A tryptophan, set in a loop between a proline and a run of basic residues, is the landmark of this site on the archaeal UPF0235 protein D7H79_02875. The binder is an antibody Fv. All structures and binding outcomes described here come from computation, not from measurement.

Target: MTSNTMRPREVQMEPEWVRESEGDTFVEVDIQPGSKRSEILGFEPWRKRLKIAVRSPPVDGAANVEVIELMAEEIGIKKADVSIVTGQSRRWKTVKLRGDYVNTIRNFAED

Starting design: VH: QVQLVQSGAEVKKPGASVKVSCKAFGYTFTWYYIHWVRQAPGQGLEWVGMIMRKSGSTNYAQKFQGRVTMTRDTSISTAYMELSRLRSDDTAVYYCARDIFYSNYFVIWGQGTMVTVSS VL: DIQMTQSPSSVSASVGDRVTIACRASESIPEDLNWYQQRPGKAPQLLIYAADILQSGVPSRFSGSGSGTDFTLTINSLQPEDFATYYCQQTLRPPATFGGGTKLEIK

Structure prediction before any mutation:
């Protein structure tokens, strides 16, 4: 989209549900609990997030483990390279991936 | 200083149409959705619909489907809501509101546009 | 469509009182519930989003609680500027329906 050069002034970045920052990838997700299995459901425009089905309630540490395991498996990276940086006890979570996987994540929204 | 500035009050007869504008200042217009909410005199808030930031795709509440059209002109950072076949119960203040990225809660509201429909 | 029922429709209270306003959804909406304050002649202002998160600049005497279908807005130690109408809104899915409102009046 647009690009900006950082200077000693405020710089606004386009908000995006998936973005790269300092070599890592950040993904905004929305958890759908109570599903039969964990799976990536695609991008949902009303929620403005990647929708992820899990079996556990979103406030539960088990749901966070499901998200980490699912993301690691779908991308083909180690679980240690996936973490939840905000929203540990909420339906809306920010997931960090160590490495640049923006294009891989965007492909989950296509079908 | 983010703000939304709406067009002025309108007086219409039943059966006419009205088009309300909402001009955005202080932010990149295409980064956020615009919602429209109305409030009849002495009544509560009613969500009318929304228009998506880049695609221009719309979602309307069922009771307005077929009578409302929401558009935007990104070159002048302006959203529009047109309501046709007006009835007296469409008399209301019409607000535009910007959501925040990641959630659909309305932090920035226009000042409102009074639309009066009377014979 | 998800229906939002607010109660009471109005309440009379005095400065310093604790006031609780209820909002009930016709189906579960986990935490997708916002609260707005509207002063006469003004646009609504966001108070609380995601059921219990205070918007920046909102005084700490306001709080939200609940999940699923039953939600409350609480104002501790009511101030003169709090006399207004309050609306809940669900944002789980469109249409983003509002409750009918609760008018808070000075006793």
């Amino acid at each position: 989209m647009t690009s900006n050069t950082m200077r000693p002034r405020e710089v606004q970045m386009e908000p995006e549900w998936v973005r790269e920052s300092e070599g890592d990838t950040f993904v905004e997700v929305d958890i759908q609990p109570g599903s039969k299995r964990s799976e990536i459901l695609g991008f949902e425009p009303w929620r403005k997030r990647l929708k992820i089905a899990v079996r556990s309630p979103p406030v539960d540490g088990a749901a966070n483990v499901e998200v980490i395991e699912l993301m690691a498996e779908e991308i083909g990276i180690k679980k240690a390279d996936v973490s939840i940086v905000t929203g540990q006890s909420r339906r809306w979570k920010t997931v960090k991936l160590r490495g640049d996987y923006v294009n891989t994540i965007r492909n989950f929204a296509e079908d | 200083q983010v703000q939304l500035v709406q067009s002025g009050a309108e007086v219409k007869k039943p059966g006419a149409s009205v088009k309300v504008s909402c001009k955005a200042f202080g932010y990149t217009f295409t980064w956020y959705y615009i919602h429209w909410v109305r409030q009849a005199p002495g009544q509560g808030l009613e969500w009318v619909g929304m228009i998506m930031r880049k695609s221009g795709s719309t979602n309307y509440a069922q009771k307005f489907q077929g009578r409302v059209t929401m558009t935007r002109d990104t070159s002048i950072s302006t959203a529009y809501m047109e309501l046709s076949r007006l009835r007296s119960d469409d008399t209301a203040v019409y607000y535009c509101a910007r959501d925040i990225f990641y959630s659909n809660y309305f932090v920035i509201w226009g000042q409102g546009t009074m639309v009066t429909v009377s014979s | 469509d998800i229906q939002m029922t607010q109660s009471p429709s109005s309440v009379s209270a005095s400065v310093g009182d604790r006031v609780t306003i209820a909002c009930r959804a016709s189906e579960s909406i986990p935490e997708d519930l916002n609260w707005y304050q509207q002063r006469p002649g003004k646009a609504p202002q966001l108070l609380i989003y995601a059921a219990d998160i205070l918007q920046s600049g909102v005084p700490s005497r306001f709080s939200g609680s609940g999940s699923g279908t039953d939600f409350t807005l609480t104002i501790n130690s009511l101030q003169p500027e709090d006399f207004a109408t309050y609306y809940c809104q669900q944002t789980l899915r469109p249409p983003a329906t509002f409750g009918g409102g609760t008018k808070l009046e000075i006793k």

Numbering is sequential along each chain. Antibody residues are marked VH or VL, and unmarked residues belong to the target. In the starting model, the landmark W46 lies between the two variable domains, with K48 facing VH and R47 facing VL. VH also covers the Q12 to W17 loop, while VL meets R90, R91 and W92. Each design is built on, and compared with, the best one so far, called the parent.

VH D99Y, in CDR-H3, is predicted to weaken binding. The parent's aspartate forms a salt bridge with K48, and the tyrosine variant cannot be placed on the target with confidence. A large neutral ring has no charge to offer the lysine, which is the likely cost.

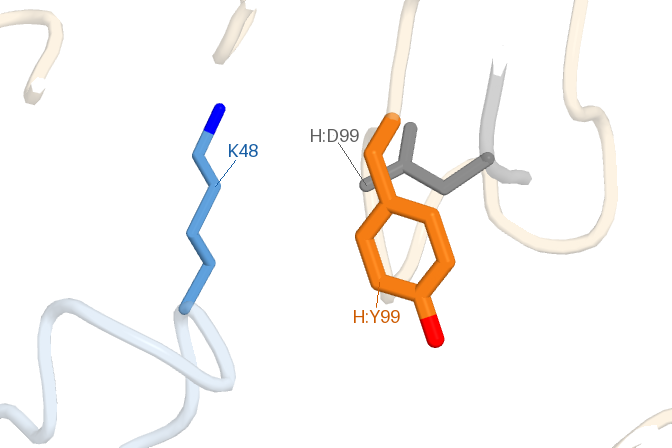
VH D99Y beside target K48, with the old side chain in gray, the new one in orange and the target in blue. Each close-up shows one of several predicted models, with close polar atoms joined by dashes; the discussion ignores those that don't recur across predictions.

With VL P30Y, in CDR-L1, the modelled interface improves. Proline rests against R91 alone, whereas tyrosine keeps that contact and extends to P33. An aromatic face suits both a proline ring and the flat end of an arginine, and the added packing seems to outweigh a lost contact between VL A50 and W92. This design becomes the parent.

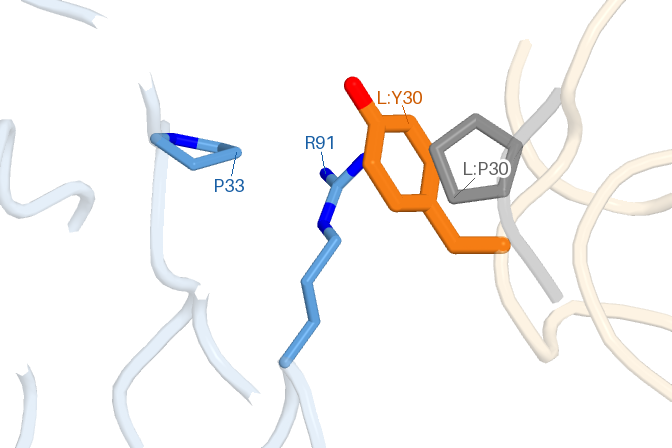
VL P30Y with target P33 and R91.

VH W31S, in CDR-H1, is predicted to be strongly deleterious. The tryptophan lies along Q12, M13, E14 and P15. No reliable pose emerges for the variant, but serine is plainly too small to cover the same stretch of loop.

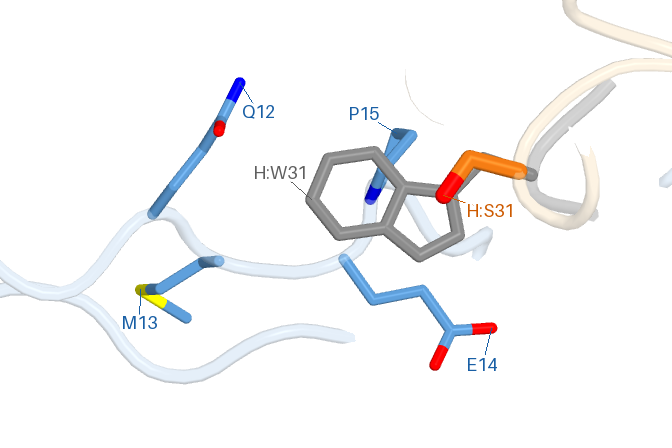
VH W31S laid onto the parent's pose, with target Q12 to P15.

Arginine at the same position, VH W31R, is predicted to weaken binding greatly. It is long and could in principle pair with E14, yet the model finds no convincing arrangement. Together with the serine result, this suggests that the Q12 to P15 segment needs the broad, flat indole more than it needs length or charge.

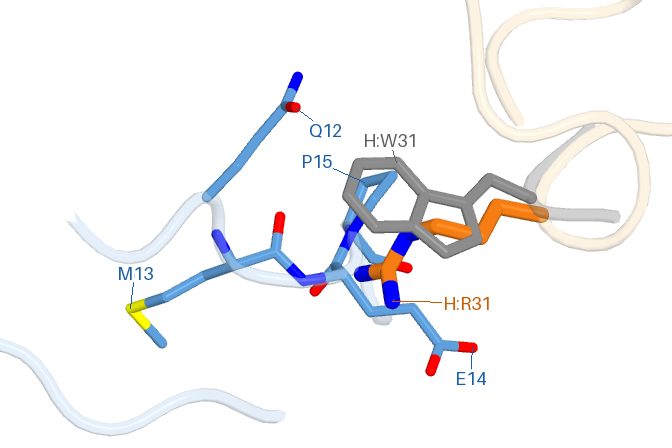
VH W31R overlaid on the parent's pose, beside target Q12 to P15.

The combination VH S103A/VL D52A/VL L92I is predicted to be damaging. In the parent, VH S103 touches W92 and makes a backbone hydrogen bond to K48, VL D52 forms a salt bridge with R90, and the VL L92 backbone bonds to W46 and R47. The variant's contacts are uncertain. Losing the charge opposite R90 is a plausible cause, but the three effects cannot be separated.

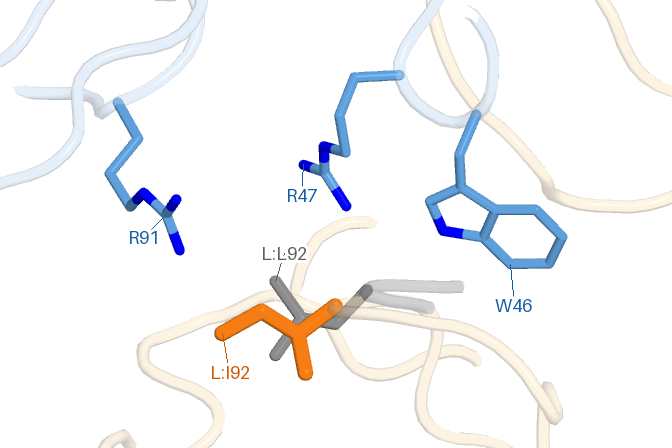
VL L92I with target W46, R47 and R91.

The modelled interface deteriorates sharply with VH Y32D. This CDR-H1 tyrosine sits against P15, and the aspartate variant has no dependable pose. The mutation trades a ring for a short carboxylate near a loop that already carries E14 and E16, so lost packing may be compounded by repulsion.

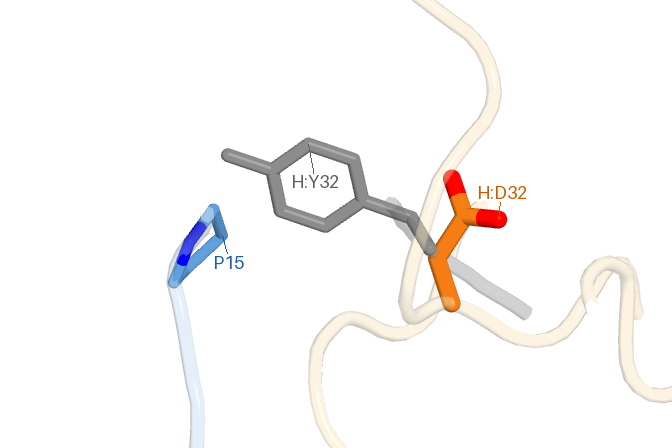
VH Y32D laid onto the parent's pose, next to target P15.

VH Y33A/VL Y30N/VL R93Q is predicted to weaken binding. Two rings go at once: VH Y33, which hydrogen bonds to the P45 backbone and leans on K48, and VL Y30, which covers P33 and R91. VL R93 only grazes W46. The tyrosines are the likelier source of the loss, although the variant's placement is unresolved and no single mutation can be blamed.

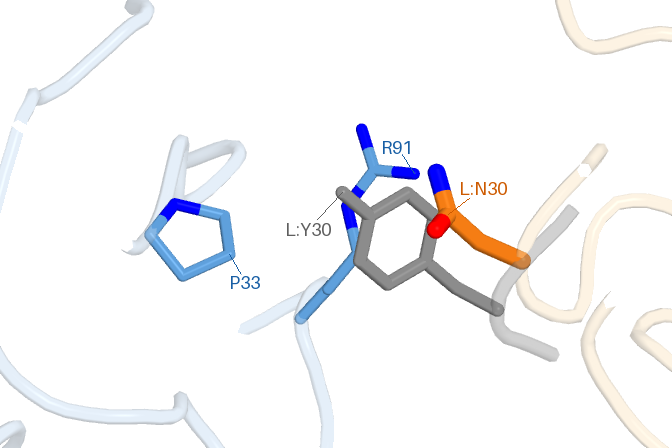
VL Y30N with target P33 and R91.

On its own, VL Y30R is predicted to be highly damaging. It removes the ring lying against P33 and R91, and no trustworthy pose shows what replaces those contacts. A positive charge near R90 and R91 is probably a poor match for this basic patch.

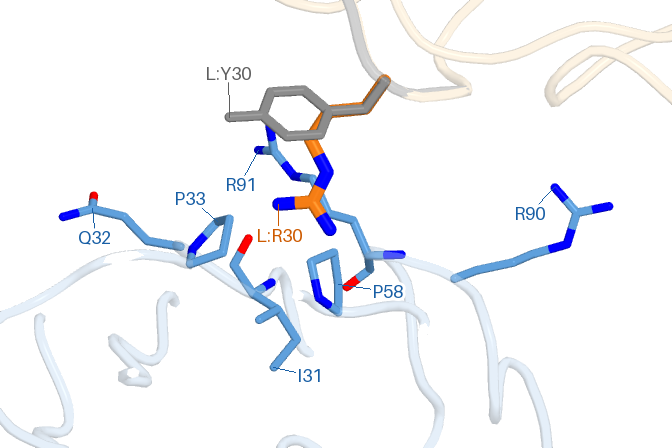
VL Y30R on the parent's pose, among target I31, Q32, P33, P58, R90 and R91.

VH Y32V is predicted to be deleterious, though less severely than aspartate at this position. The variant again lacks a settled pose. Valine avoids the negative charge but may be too short to meet P15 as tyrosine does, so both substitutions are consistent with a preference for a ring against that proline.

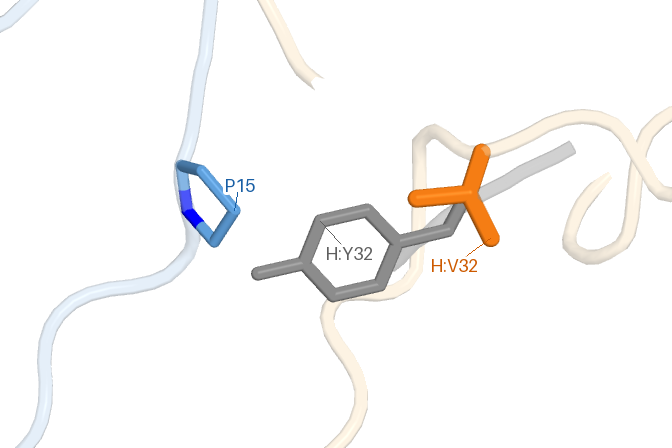
VH Y32V superimposed on the parent's pose, with target P15.

In CDR-H3, VH S103P is predicted to be beneficial. The serine's backbone hydrogen bond to K48 and its contact with W92 give way to a glancing touch on R49, and VH Y102 loses its backbone bond to R49. In exchange, VH R53 gains a hydrogen bond to the P15 backbone and VH F101 settles against K48. This trade does not clearly explain the gain, though proline may hold the loop in a favorable shape. The mutation is carried forward.

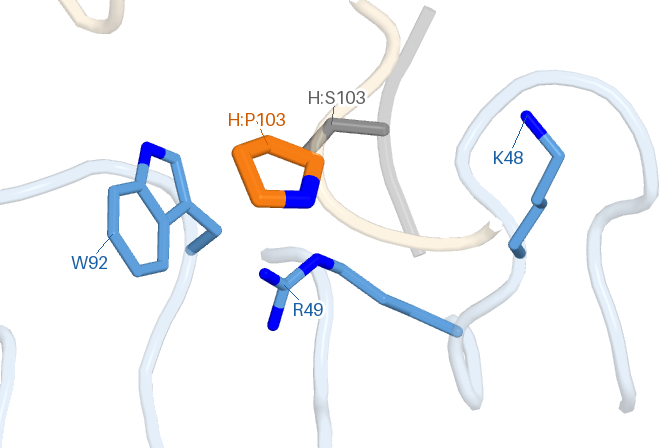
VH S103P with target K48, R49 and W92.

One position along, VH N104F is predicted to weaken binding severely. The asparagine lies against W46 and hydrogen bonds to both the W46 backbone and K48. The variant cannot be positioned reliably, but a phenyl side chain can make neither bond and is probably too bulky for this polar spot.

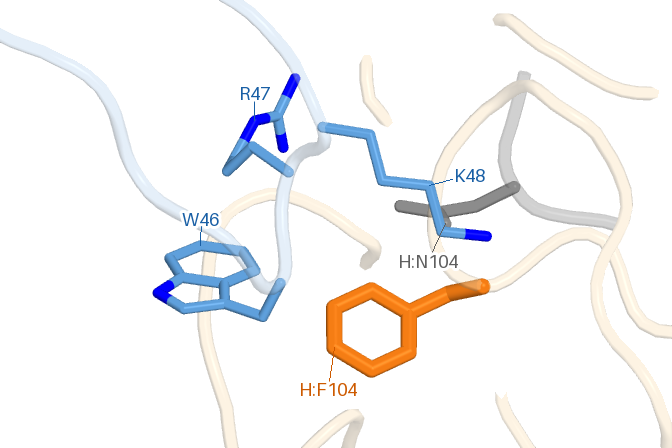
VH N104F with target W46, R47 and K48.

VH Y33E/VH M52Y/VL P94I is predicted to strengthen binding. VH E33 gives up the tyrosine's packing and its hydrogen bond to the P45 backbone, and instead forms a salt bridge with K48. VH Y52, in CDR-H2, takes over the methionine's contact with P45, and VL I94, in CDR-L3, stays against W46. A second carboxylate at the lysine and a ring on the proline both make chemical sense, but this design cannot apportion the credit. All three mutations pass into the new parent.

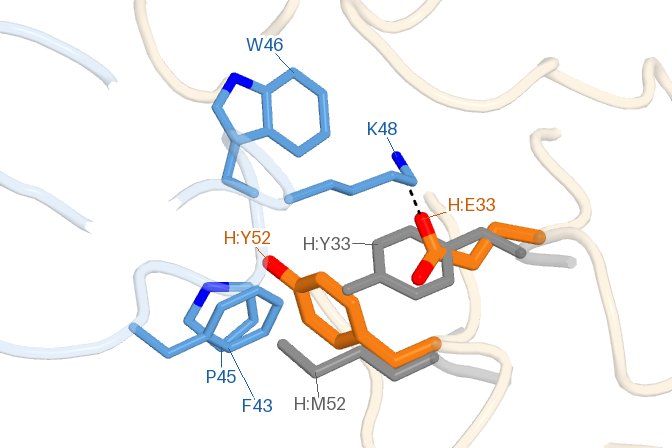
VH Y33E/VH M52Y with target F43, P45, W46 and K48.

VL L92Q, in CDR-L3, is predicted to be neutral. Leucine contacts R91 and bonds to W46 through its backbone, while glutamine hydrogen bonds to R47 and R91. The new polar contacts appear to be worth about as much as those they replace, and the parent keeps leucine.

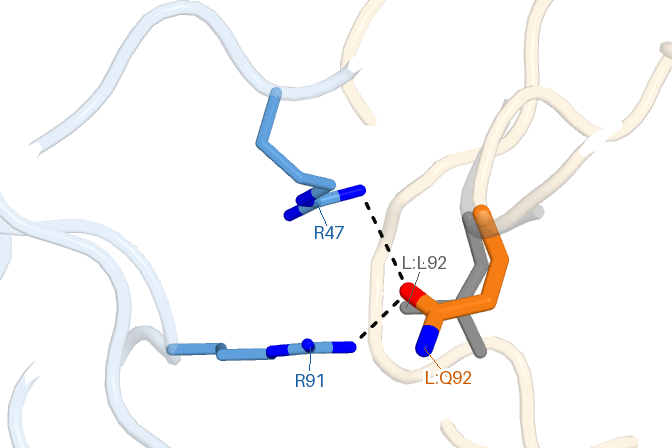
VL L92Q with target R47 and R91.

The modelled interface is essentially unchanged by VH Y105M. Neither side chain at this CDR-H3 position makes a persistent contact with the target, which fits the lack of effect. Tyrosine stays.

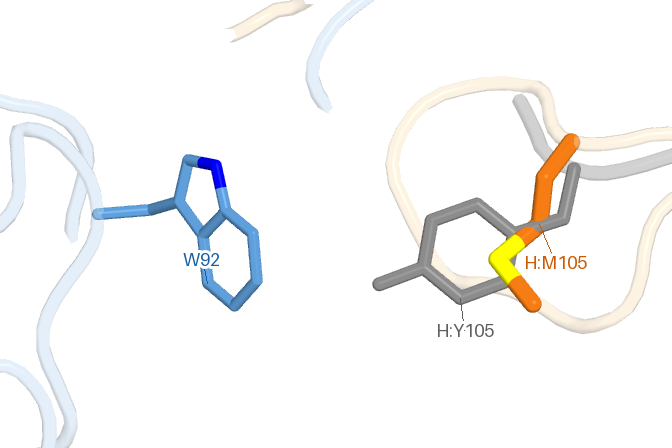
VH Y105M with target W92.

VL D32F, in CDR-L1, is predicted to be tolerated, with no net gain. The aspartate's salt bridge with R47 and hydrogen bond to W92 are replaced by packing against R47 and R91. Nearby, VL E31 gains a hydrogen bond to the W92 backbone, and the VL L92 backbone gains one to R47. Arginines can pair with an acid or lie against a ring, and here the two arrangements seem to balance. The parent retains aspartate.

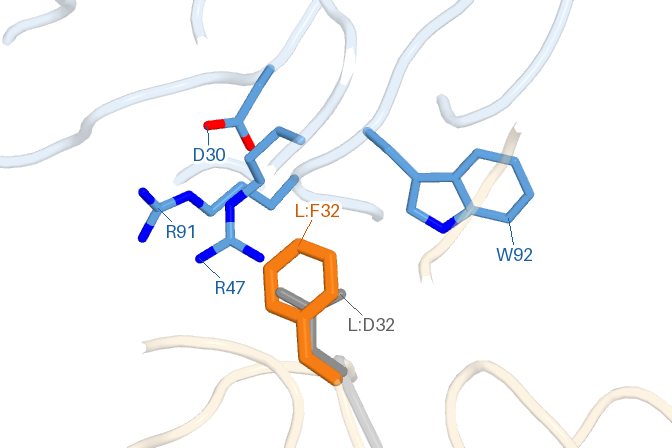
VL D32F with target D30, R47, R91 and W92.

VH W31R, now made on the current parent, is again predicted to be strongly deleterious. This time its contacts are resolved: arginine reaches E14 and P15 but no longer covers Q12 and M13. New salt bridges from VH K54 to E16 and from VL D32 to R91 do not compensate, which supports the idea that broad coverage of this loop is what the tryptophan contributes.

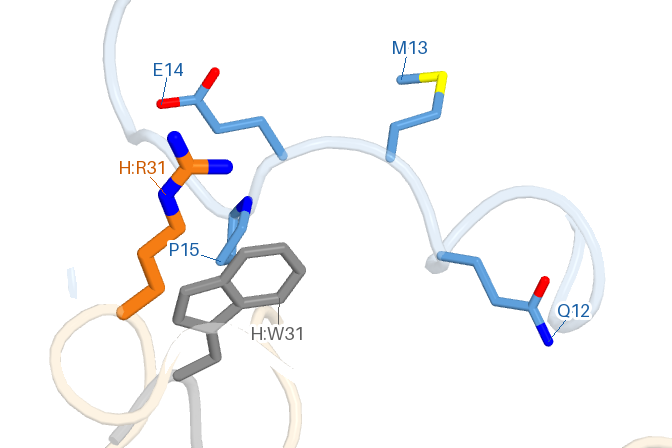
VH W31R with target Q12, M13, E14 and P15.

VL I94P, a return to the starting residue, is predicted to be advantageous. Both side chains contact W46, but with proline present VH Y52 also reaches it. The compact, rigid ring may let the pocket close more neatly around W46. By inference, the earlier triple mutant owes its gain to one or both of its VH mutations. This design becomes the parent.

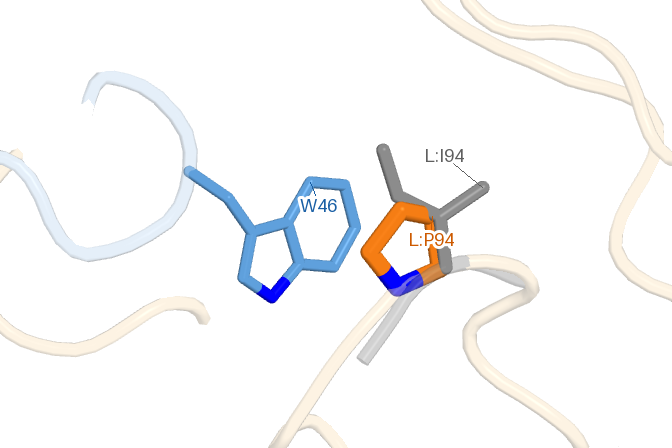
VL I94P against target W46.

Shortening the CDR-H1 acid with VH E33D is predicted to be neutral. The salt bridge with K48 persists, although VL T91 loses its backbone hydrogen bond to R47. The flexible lysine can apparently meet a carboxylate at either length, and glutamate is kept.

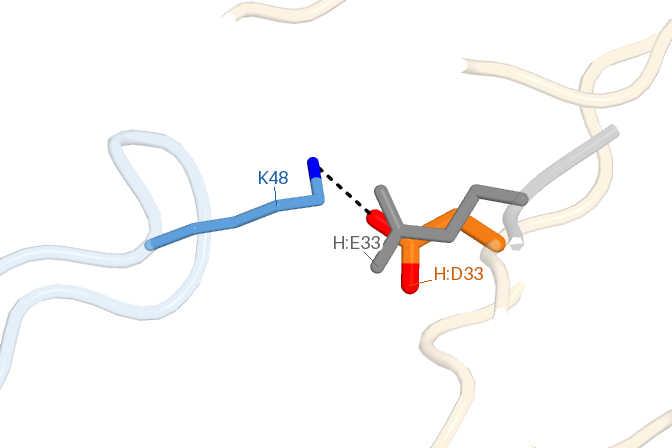
VH E33D with target K48.

The best design overall is the starting sequence with VH Y33E/VH M52Y/VH S103P/VL P30Y. It is predicted to bind much more favorably than the start, and its interface is modelled with moderate confidence.

Final design: VH: QVQLVQSGAEVKKPGASVKVSCKAFGYTFTWYEIHWVRQAPGQGLEWVGMIYRKSGSTNYAQKFQGRVTMTRDTSISTAYMELSRLRSDDTAVYYCARDIFYPNYFVIWGQGTMVTVSS VL: DIQMTQSPSSVSASVGDRVTIACRASESIYEDLNWYQQRPGKAPQLLIYAADILQSGVPSRFSGSGSGTDFTLTINSLQPEDFATYYCQQTLRPPATFGGGTKLEIK

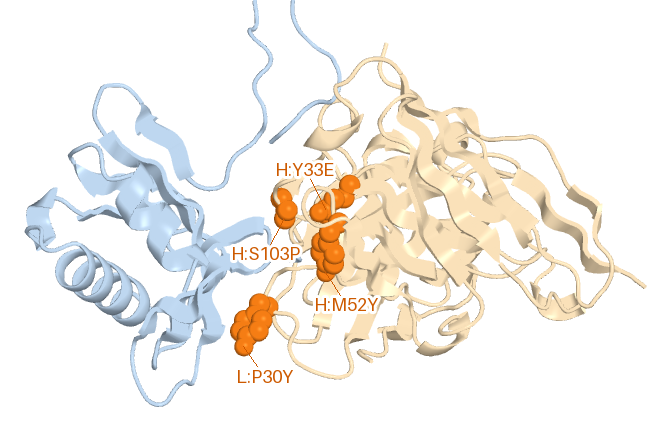
The whole final complex, with the target in pale blue, the binder in pale orange and side chains that differ from the start as orange spheres.

The predictions favor a binder that encloses W46 and surrounds K48 with polar partners. The W46 pocket is lined by VH H35, VH W47, VH M50, VH Y52, VL P94 and VL A96, with backbone hydrogen bonds from VL T91 and VL L92. Proline is preferred to isoleucine at VL 94. K48 is best served by aspartate at VH 99, an acid of either length at VH 33 and the small amide of VH N104, with proline favored over serine at neighboring VH 103.

On the flanks, the models favor aromatic rings against the target's proline-bearing surfaces: tryptophan at VH 31 across Q12 to P15, tyrosine at VH 32 on P15, and tyrosine at VL 30 against P33 and R91. Complementary charges complete the rim, with VH R53 and VH K54 at E14 and VL D52 at R90, though none of these is varied alone. VL 32, VL 92 and VH 105 each accept the alternative tried singly there. What the predictions disfavor is a bulky ring at VH 99 or VH 104, or a small or charged side chain in place of the aromatics at VH 31, VH 32 and VL 30.